Biochemist: The target is a single-stranded DNA-binding protein from the Cyanobacteriota/Melainabacteria group: MSSNNQIVLIGRIGNEVNETLRYVNGTAVSEVSLAVNRPGRNRDGERITDWVRCEFWDRQAEVLSQYAQKGGLISVAGALRIDSWEKDGQRRQKVFVRAHHFEFLGARQRHEEAAPAEAAA

The starting nanobody, numbered sequentially, is: QVQLQESGGGLVQAGGSLRLSCAASAALSSFDVWGWYRQAPGKERAAAAAANKNGKETAADSVKGRFTISRDNAKNTVYLQMNSLKPEDTAVYYCAAFRVRGRFREYWGQGTQVTVSS

Computed backbone of the complex, before any changes:
């Protein structure tokens, strides 16, 4: 039985995902820095954006490295993970979503535009 | 239903070459990414190579320079050319294809055995 550790986000990709692609024991890993806007604005009238680190593994990492575009709209589902370690006597933490699902919400417009037509109007 | 069928596996001596084929029951243009994955006995499935329709290719560090993914759109077939084979390349090789527009969908073949003897 799984725990109640579920995160679902919609946001825009803020990084070059292909540049994050790496392999751990032969398994692909990639990272999406997801811009998630809060509803409303702060006291200065500015939009508030939460930057959420999302980590993808295996075939999803490979696919995102190939297909994801900076600025693209994406839905991400996964679990919150907090890795902790020590460096130079200081505790460090990495907070991220360990993703198990994604769906591109706007990327199909870029890939579904008509192929160059020979006699295109 | 989309079907993927691998072929071309077999026994080959170290240093040799082998080409795997993956026939798809749908036009290759209907997929966004194609990949080859492998699973050695007692190990987790690992990436080998992947490509997209714009010709971008990736390969796992362990096979870079030795494995090349390609395709023939007219035959609806994806290939994995494997050169300079090593005993550690022994595995079941799986073809995969992915559609990423809309809901993420993945399609897998049944696998083909590759055995590299020294």
């Amino acid at each position: 039985m799984s725990s109640n550790n579920q995160i679902v986000l919609i946001g825009r990709i803020g990084n070059e995902v292909n540049e994050t692609l790496r392999y751990v024991n032969g398994t692909a890993v990639s990272e999406v820095s997801l811009a998630v806007n809060r509803p409303g604005r702060n006291r200065d009238g500015e939009r508030i954006t939460d930057w959420v680190r999302c980590e993808f593994w295996d075939r999803q990492a490979e696919v995102l490295s190939q297909y994801a575009q900076k600025g693209g709209l994406i839905s991400v589902a996964g679990a919150l993970r907090i890795d902790s370690w020590e460096k130079d006597g200081q505790r460090r933490q990495k907070v991220f979503v360990r993703a198990h699902h994604f769906e591109f919400l706007g990327a199909r417009q870029r890939h579904e535009e008509a192929a160059p037509a020979e006699a295109a109007a | 239903q989309v079907q993927l069928q691998e072929s071309g596996g077999g026994l080959v001596q170290a240093g040799g070459s082998l080409r795997l084929s993956c026939a798809a029951s749908a036009a290759l243009s209907s997929f966004d990414v194609w990949g080859w994955y492998r699973q050695a006995p007692g190990k987790e499935r690992a990436a080998a190579a992947a490509a997209n329709k714009n010709g971008k290719e990736t390969a796992a560090d362990s096979v870079k320079g030795r494995f090349t993914i390609s395709r023939d759109n007219a035959k609806n077939t994806v290939y994995l050319q494997m050169n300079s084979l090593k005993p550690e390349d022994t595995a079941v090789y799986y073809c995969a294809a992915f559609r990423v527009r809309g809901r993420f969908r993945e399609y897998w073949g049944q696998g083909t055995q590759v055995t590299v003897s020294s």

Structural biologist: Every structure and every effect on binding here is a computed prediction, not a measurement.

Biochemist: What happens with the binder's valine 33 to tyrosine, in CDR1, together with lysine 56 to glutamine, in CDR2?

Structural biologist: The pair is predicted to destabilize the complex severely. Val33 sat against the target's Val63 and Gln66, and Lys56 against its Asn18 and Gln66. The mutant cannot be placed reliably. Tyrosine may be too bulky, but neither substitution can be blamed individually.

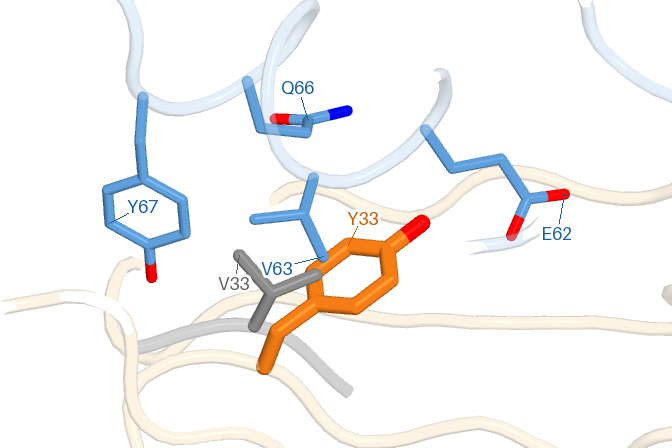
Valine 33 to tyrosine near target Glu62, Val63, Gln66 and Tyr67, with the old side chain gray, the new orange and target residues blue. In every panel, a dashed line is a polar contact in that particular model; the discussion ignores those that don't recur across predictions.

Biochemist: And lysine 56 to serine alone?

Structural biologist: Predicted binding is essentially unchanged. Serine trades lysine's packing for a hydrogen bond to the target's Gln66, so a long, positive side chain seems dispensable. The starting design remains the template.

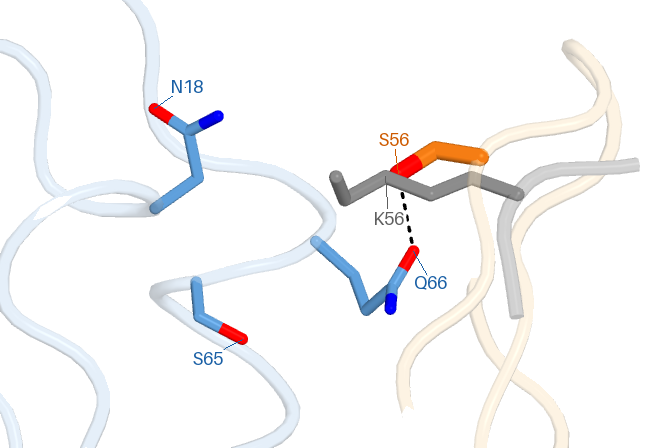
Lysine 56 to serine, with target Asn18, Ser65 and Gln66.

Biochemist: What about valine 100 to isoleucine, in CDR3?

Structural biologist: That is expected to hurt. Valine rests against the target's aromatic Tyr67 and Phe104, whereas the mutant has no dependable placement. Perhaps this hydrophobic spot lacks room for another carbon.

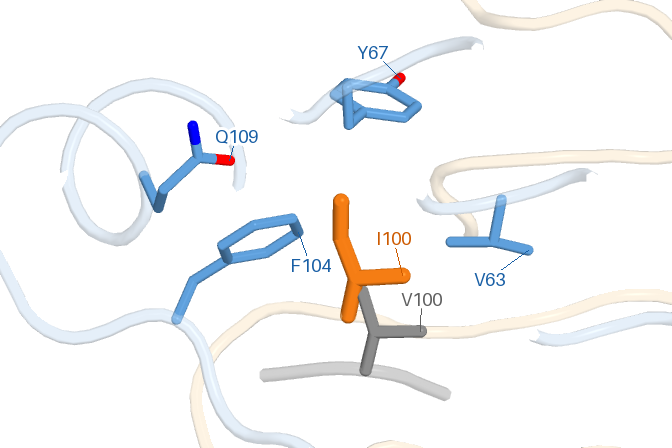
Valine 100 to isoleucine, with target Val63, Tyr67 and Phe104.

Biochemist: Alanine 51 to histidine with alanine 59 to valine, both in CDR2?

Structural biologist: The modelled interface deteriorates sharply. The alanines only grazed the target's Gln66 and Tyr23, respectively, and the mutant's position is uncertain. Both side chains grow, so crowding is plausible at either site.

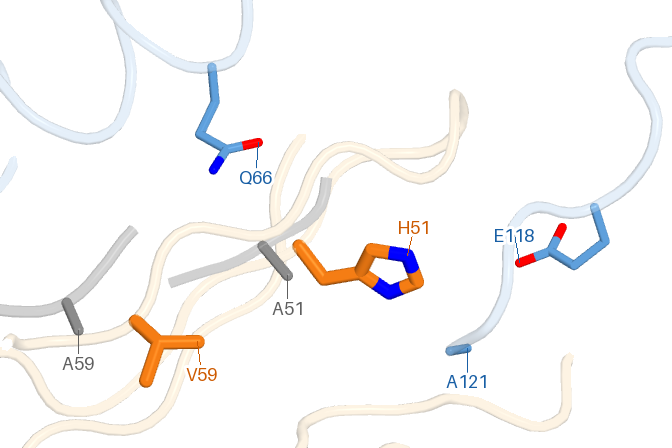
Alanine 51 to histidine and alanine 59 to valine, with target Gln66, Glu118 and Ala121.

Biochemist: How does valine 33 to leucine fare?

Structural biologist: It is expected to be neutral, so the template stays. The nanobody shifts, and leucine meets the target's Arg59, Glu62 and Val63 instead of Val63 and Gln66. New hydrogen bonds to target Tyr67 and Tyr23 may offset lost framework packing on target Arg59 and Gly26.

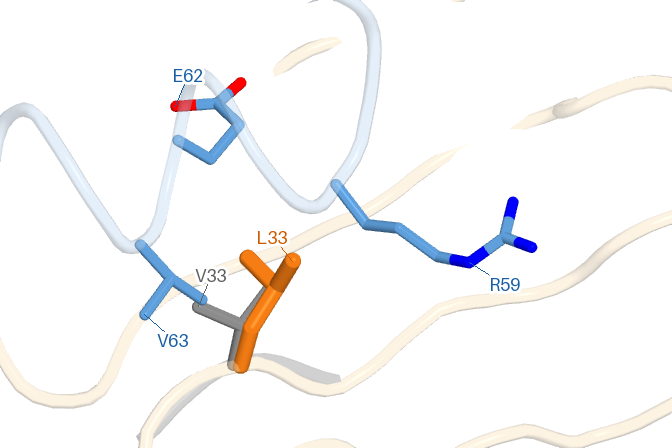
Valine 33 to leucine, with the old binder overlaid on the new pose, beside target Arg59, Glu62 and Val63.

Biochemist: Phenylalanine 98 to proline, in CDR3?

Structural biologist: This mutant is predicted to bind far more weakly. The ring covered the target's Arg59 and Val63, and with proline no convincing arrangement emerges. Proline removes that broad surface and constrains the backbone, and either could matter.

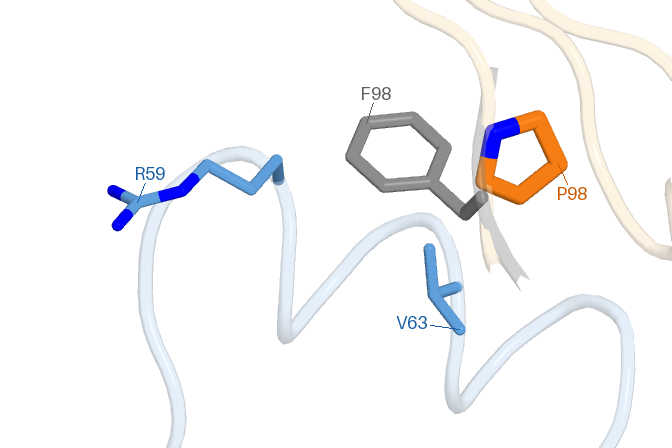
Phenylalanine 98 to proline, overlaid on the earlier pose, with target Arg59 and Val63.

Biochemist: And the binder's phenylalanine 104 to leucine, also in CDR3?

Structural biologist: That is predicted to stabilize the complex, and it becomes the template. Leucine keeps the packing against the target's Val63 and Phe102 but gives up its Gln60. A smaller, flexible hydrophobic group may fit this nonpolar patch more comfortably.

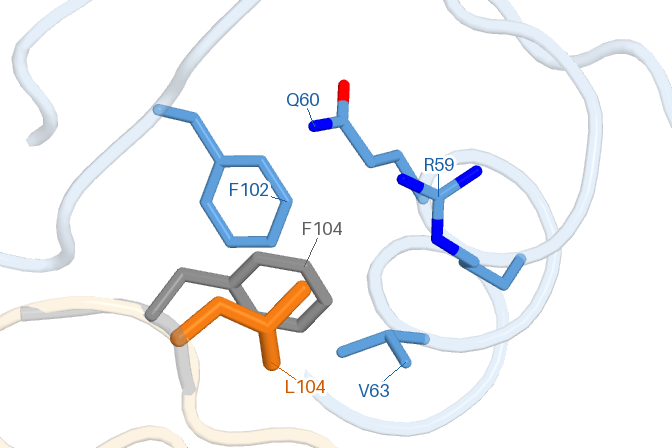
Binder phenylalanine 104 to leucine, with target Arg59, Gln60, Val63 and Phe102.

Biochemist: What does arginine 101 to glutamine do in that loop?

Structural biologist: The modelled interface holds about level, and we keep the template. Arginine only brushed the target's Gln109, and glutamine finds no lasting partner, suggesting a peripheral position.

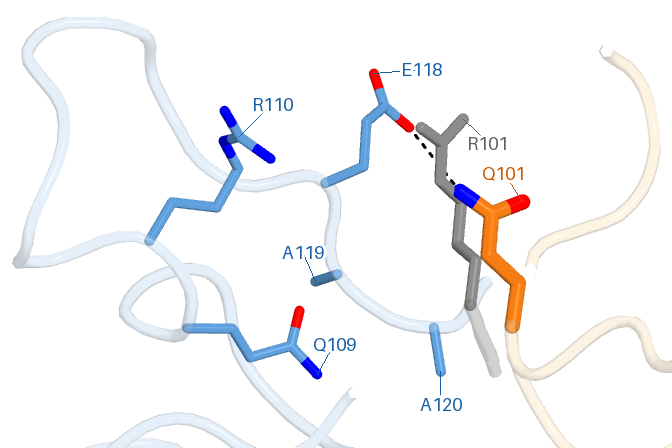
Arginine 101 to glutamine, with target Gln109, Arg110 and Glu118.

Biochemist: Alanine 51 to serine?

Structural biologist: It is expected to help, and Ser51 joins Leu104 in the template. Both alanine and serine merely skim the target's Gln66, so the contacts don't explain the gain.

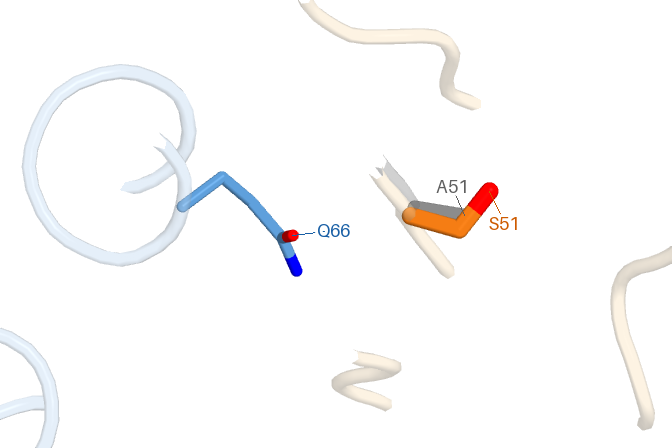
Alanine 51 to serine, with target Gln66.

Biochemist: Valine 33 to isoleucine?

Structural biologist: This is predicted to destabilize the complex greatly. Isoleucine still lies against the target's Val63 and Gln66, but the backbone hydrogen bond between framework Ala47 and target Gly26 disappears. Size alone cannot explain it, since leucine was tolerated. Perhaps isoleucine's branching near the backbone makes the extra carbon harder to accommodate.

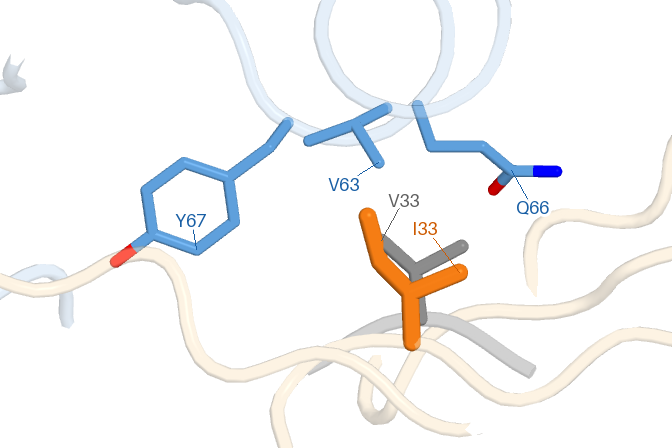
Valine 33 to isoleucine, with target Val63, Gln66 and Tyr67.

Biochemist: What about asparagine 54 to glutamate, in CDR2, with phenylalanine 98 to tyrosine?

Structural biologist: The modelled interface improves, and both enter the template. Position 54 has no persistent target contact either way, while tyrosine keeps an aromatic ring on the target's Arg59 and Val63. Framework Tyr37 gains a hydrogen bond to target Glu62 as the binder's Thr58 loses one. Framework Trp108 also settles against target Arg59, and the binder's Lys56 eases off target Asn18. Neither substitution can take sole credit.

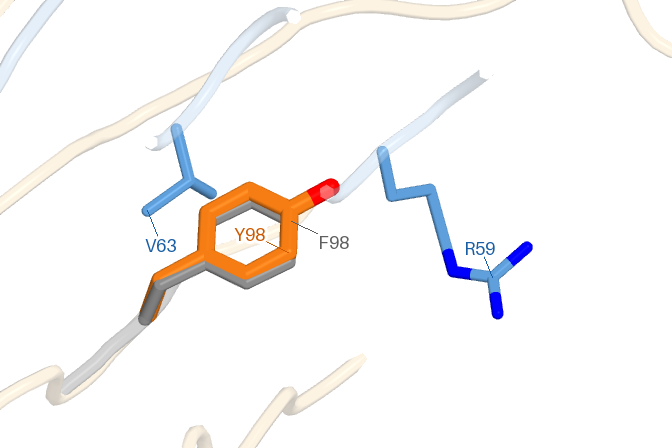
Phenylalanine 98 to tyrosine, with target Arg59 and Val63.

Biochemist: Lysine 53 to arginine, in CDR2?

Structural biologist: Predicted binding hardly moves, so Lys53 stays. The charge is preserved, and neither side chain engages the target consistently.

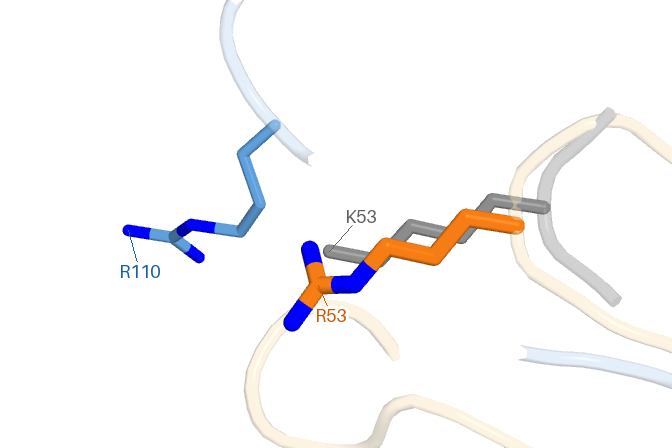
Lysine 53 to arginine, with target Arg110.

Biochemist: Alanine 50 to leucine, in the same loop?

Structural biologist: The mutant is predicted to bind more weakly. Alanine nestled against the target's Gln66 and hydrogen-bonded to it through the backbone. Leucine packs against target Glu62 and Gln66 but loses that bond. CDR3 gains contacts, yet framework Ala46 and Ala47 let go of target Gly26 and Tyr23, as though the added bulk pries that edge away.

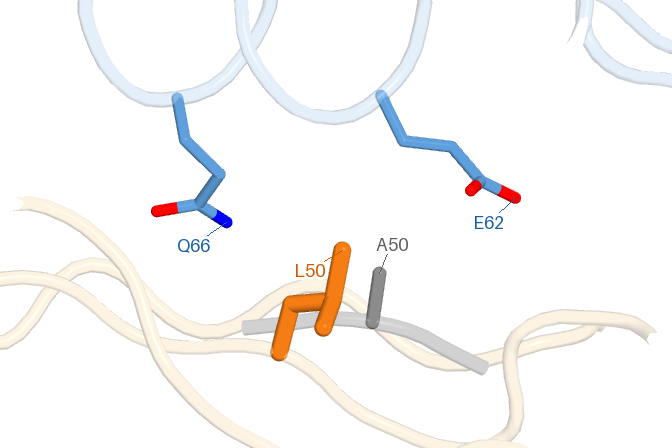
Alanine 50 to leucine, with target Glu62 and Gln66.

Biochemist: And serine 51 to methionine?

Structural biologist: That is expected to hurt. Methionine, like serine, makes only glancing contact with the target's Gln66, and the binder's neighboring Ala50 stops packing against it. The longer side chain may disturb how CDR2 sits.

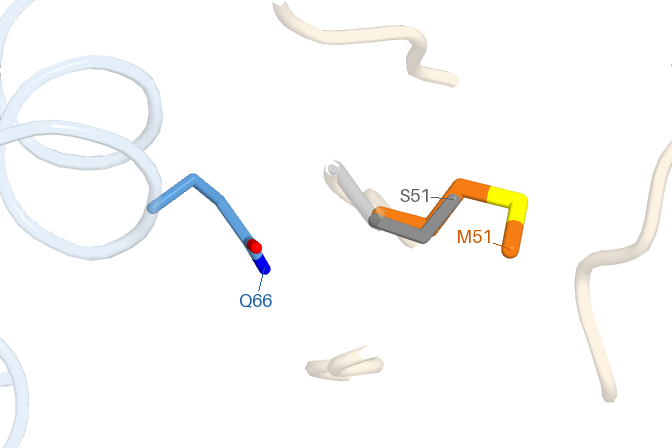
Serine 51 to methionine, with target Gln66.

Biochemist: Asparagine 52 to serine with lysine 56 to glutamate?

Structural biologist: The modelled interface deteriorates badly. Serine keeps the packing and its own backbone's hydrogen bond to the target's Gln66, but loses asparagine's bond to the Gln66 backbone. Position 56 stays marginal, though its charge reverses. Despite a new CDR3 backbone bond, the binder also loses Tyr37's bond to target Glu62, Ala50's to Gln66 and Ala47's packing on Tyr23. Either substitution could be responsible.

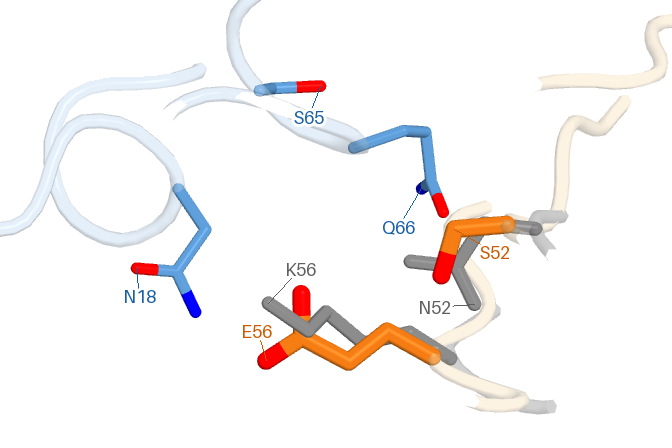
Lysine 56 to glutamate and asparagine 52 to serine, with target Asn18, Ser65 and Gln66.

Biochemist: Serine 51 to alanine with glutamate 54 to asparagine?

Structural biologist: Restoring these starting residues is predicted to destabilize the complex. Position 51 still grazes the target's Gln66 and position 54 still has no regular partner, so the contacts offer no reason. The result agrees with serine's earlier benefit but leaves glutamate's contribution unresolved.

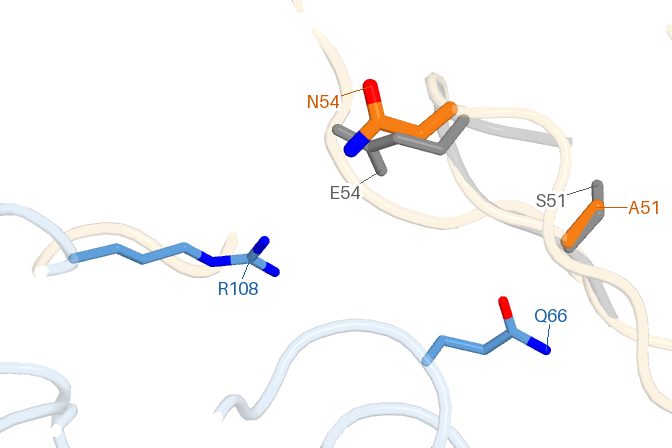
Serine 51 to alanine and glutamate 54 to asparagine, with target Gln66 and Arg108.

Biochemist: Tyrosine 98 to valine?

Structural biologist: It is predicted to bind much more weakly. Without the ring over the target's Arg59 and Val63, the nanobody has no trustworthy placement. Taken with proline, this suggests that the site needs a large, flat side chain.

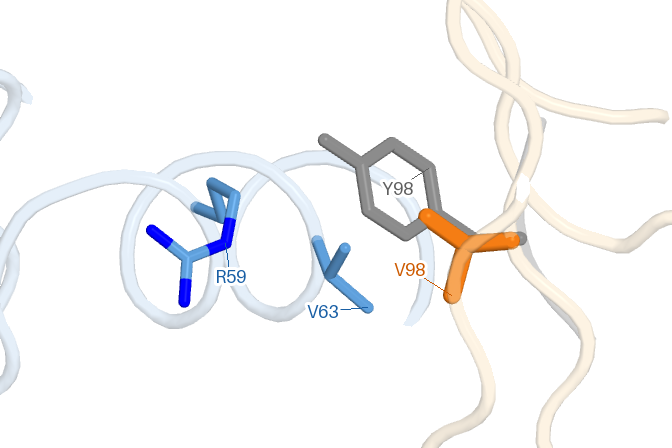
Tyrosine 98 to valine, overlaid on the earlier pose, with target Arg59 and Val63.

Biochemist: Which design comes out best overall?

Structural biologist: The template carrying Ser51, Glu54, Tyr98 and Leu104. It is predicted to bind far more tightly than the start, though its modelled interface is only moderately certain. Its sequence is: QVQLQESGGGLVQAGGSLRLSCAASAALSSFDVWGWYRQAPGKERAAAAASNKEGKETAADSVKGRFTISRDNAKNTVYLQMNSLKPEDTAVYYCAAYRVRGRLREYWGQGTQVTVSS

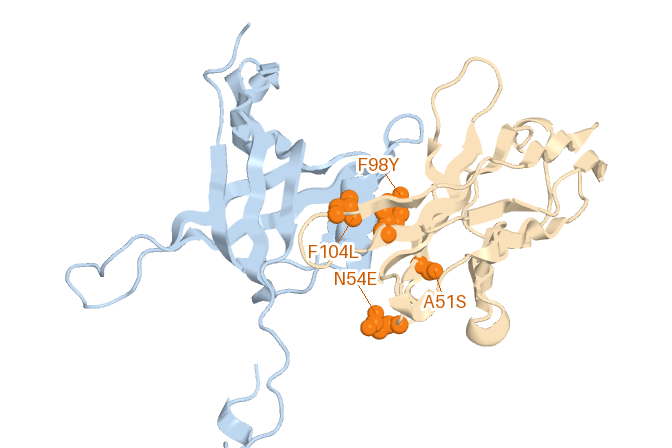
The whole final complex, with the target pale blue, the binder pale orange and side chains differing from the start as orange spheres.

Biochemist: So what does this target want from a binder?

Structural biologist: The predictions favor close coverage of the helical face bearing its Arg59, Glu62, Val63, Gln66 and Tyr67. On the binder, that means an aromatic ring at 98, compact valines at 33 and 100, and leucine at 104 against target Val63 and Phe102. The binder's Glu106 supplies a salt bridge to target Arg59, and its Tyr37 a hydrogen bond to target Glu62.

Around target Gln66, they favor a small Ala50 and Ser51, with Asn52 and Thr58 providing hydrogen bonds. Framework Ala46 and Ala47 are best kept against target Gly26. Binder positions 53, 56 and 101 each tolerate the single substitution tried. The predictions argue against bulk at 50 or 51, isoleucine at 33 or 100, and losing the ring at 98.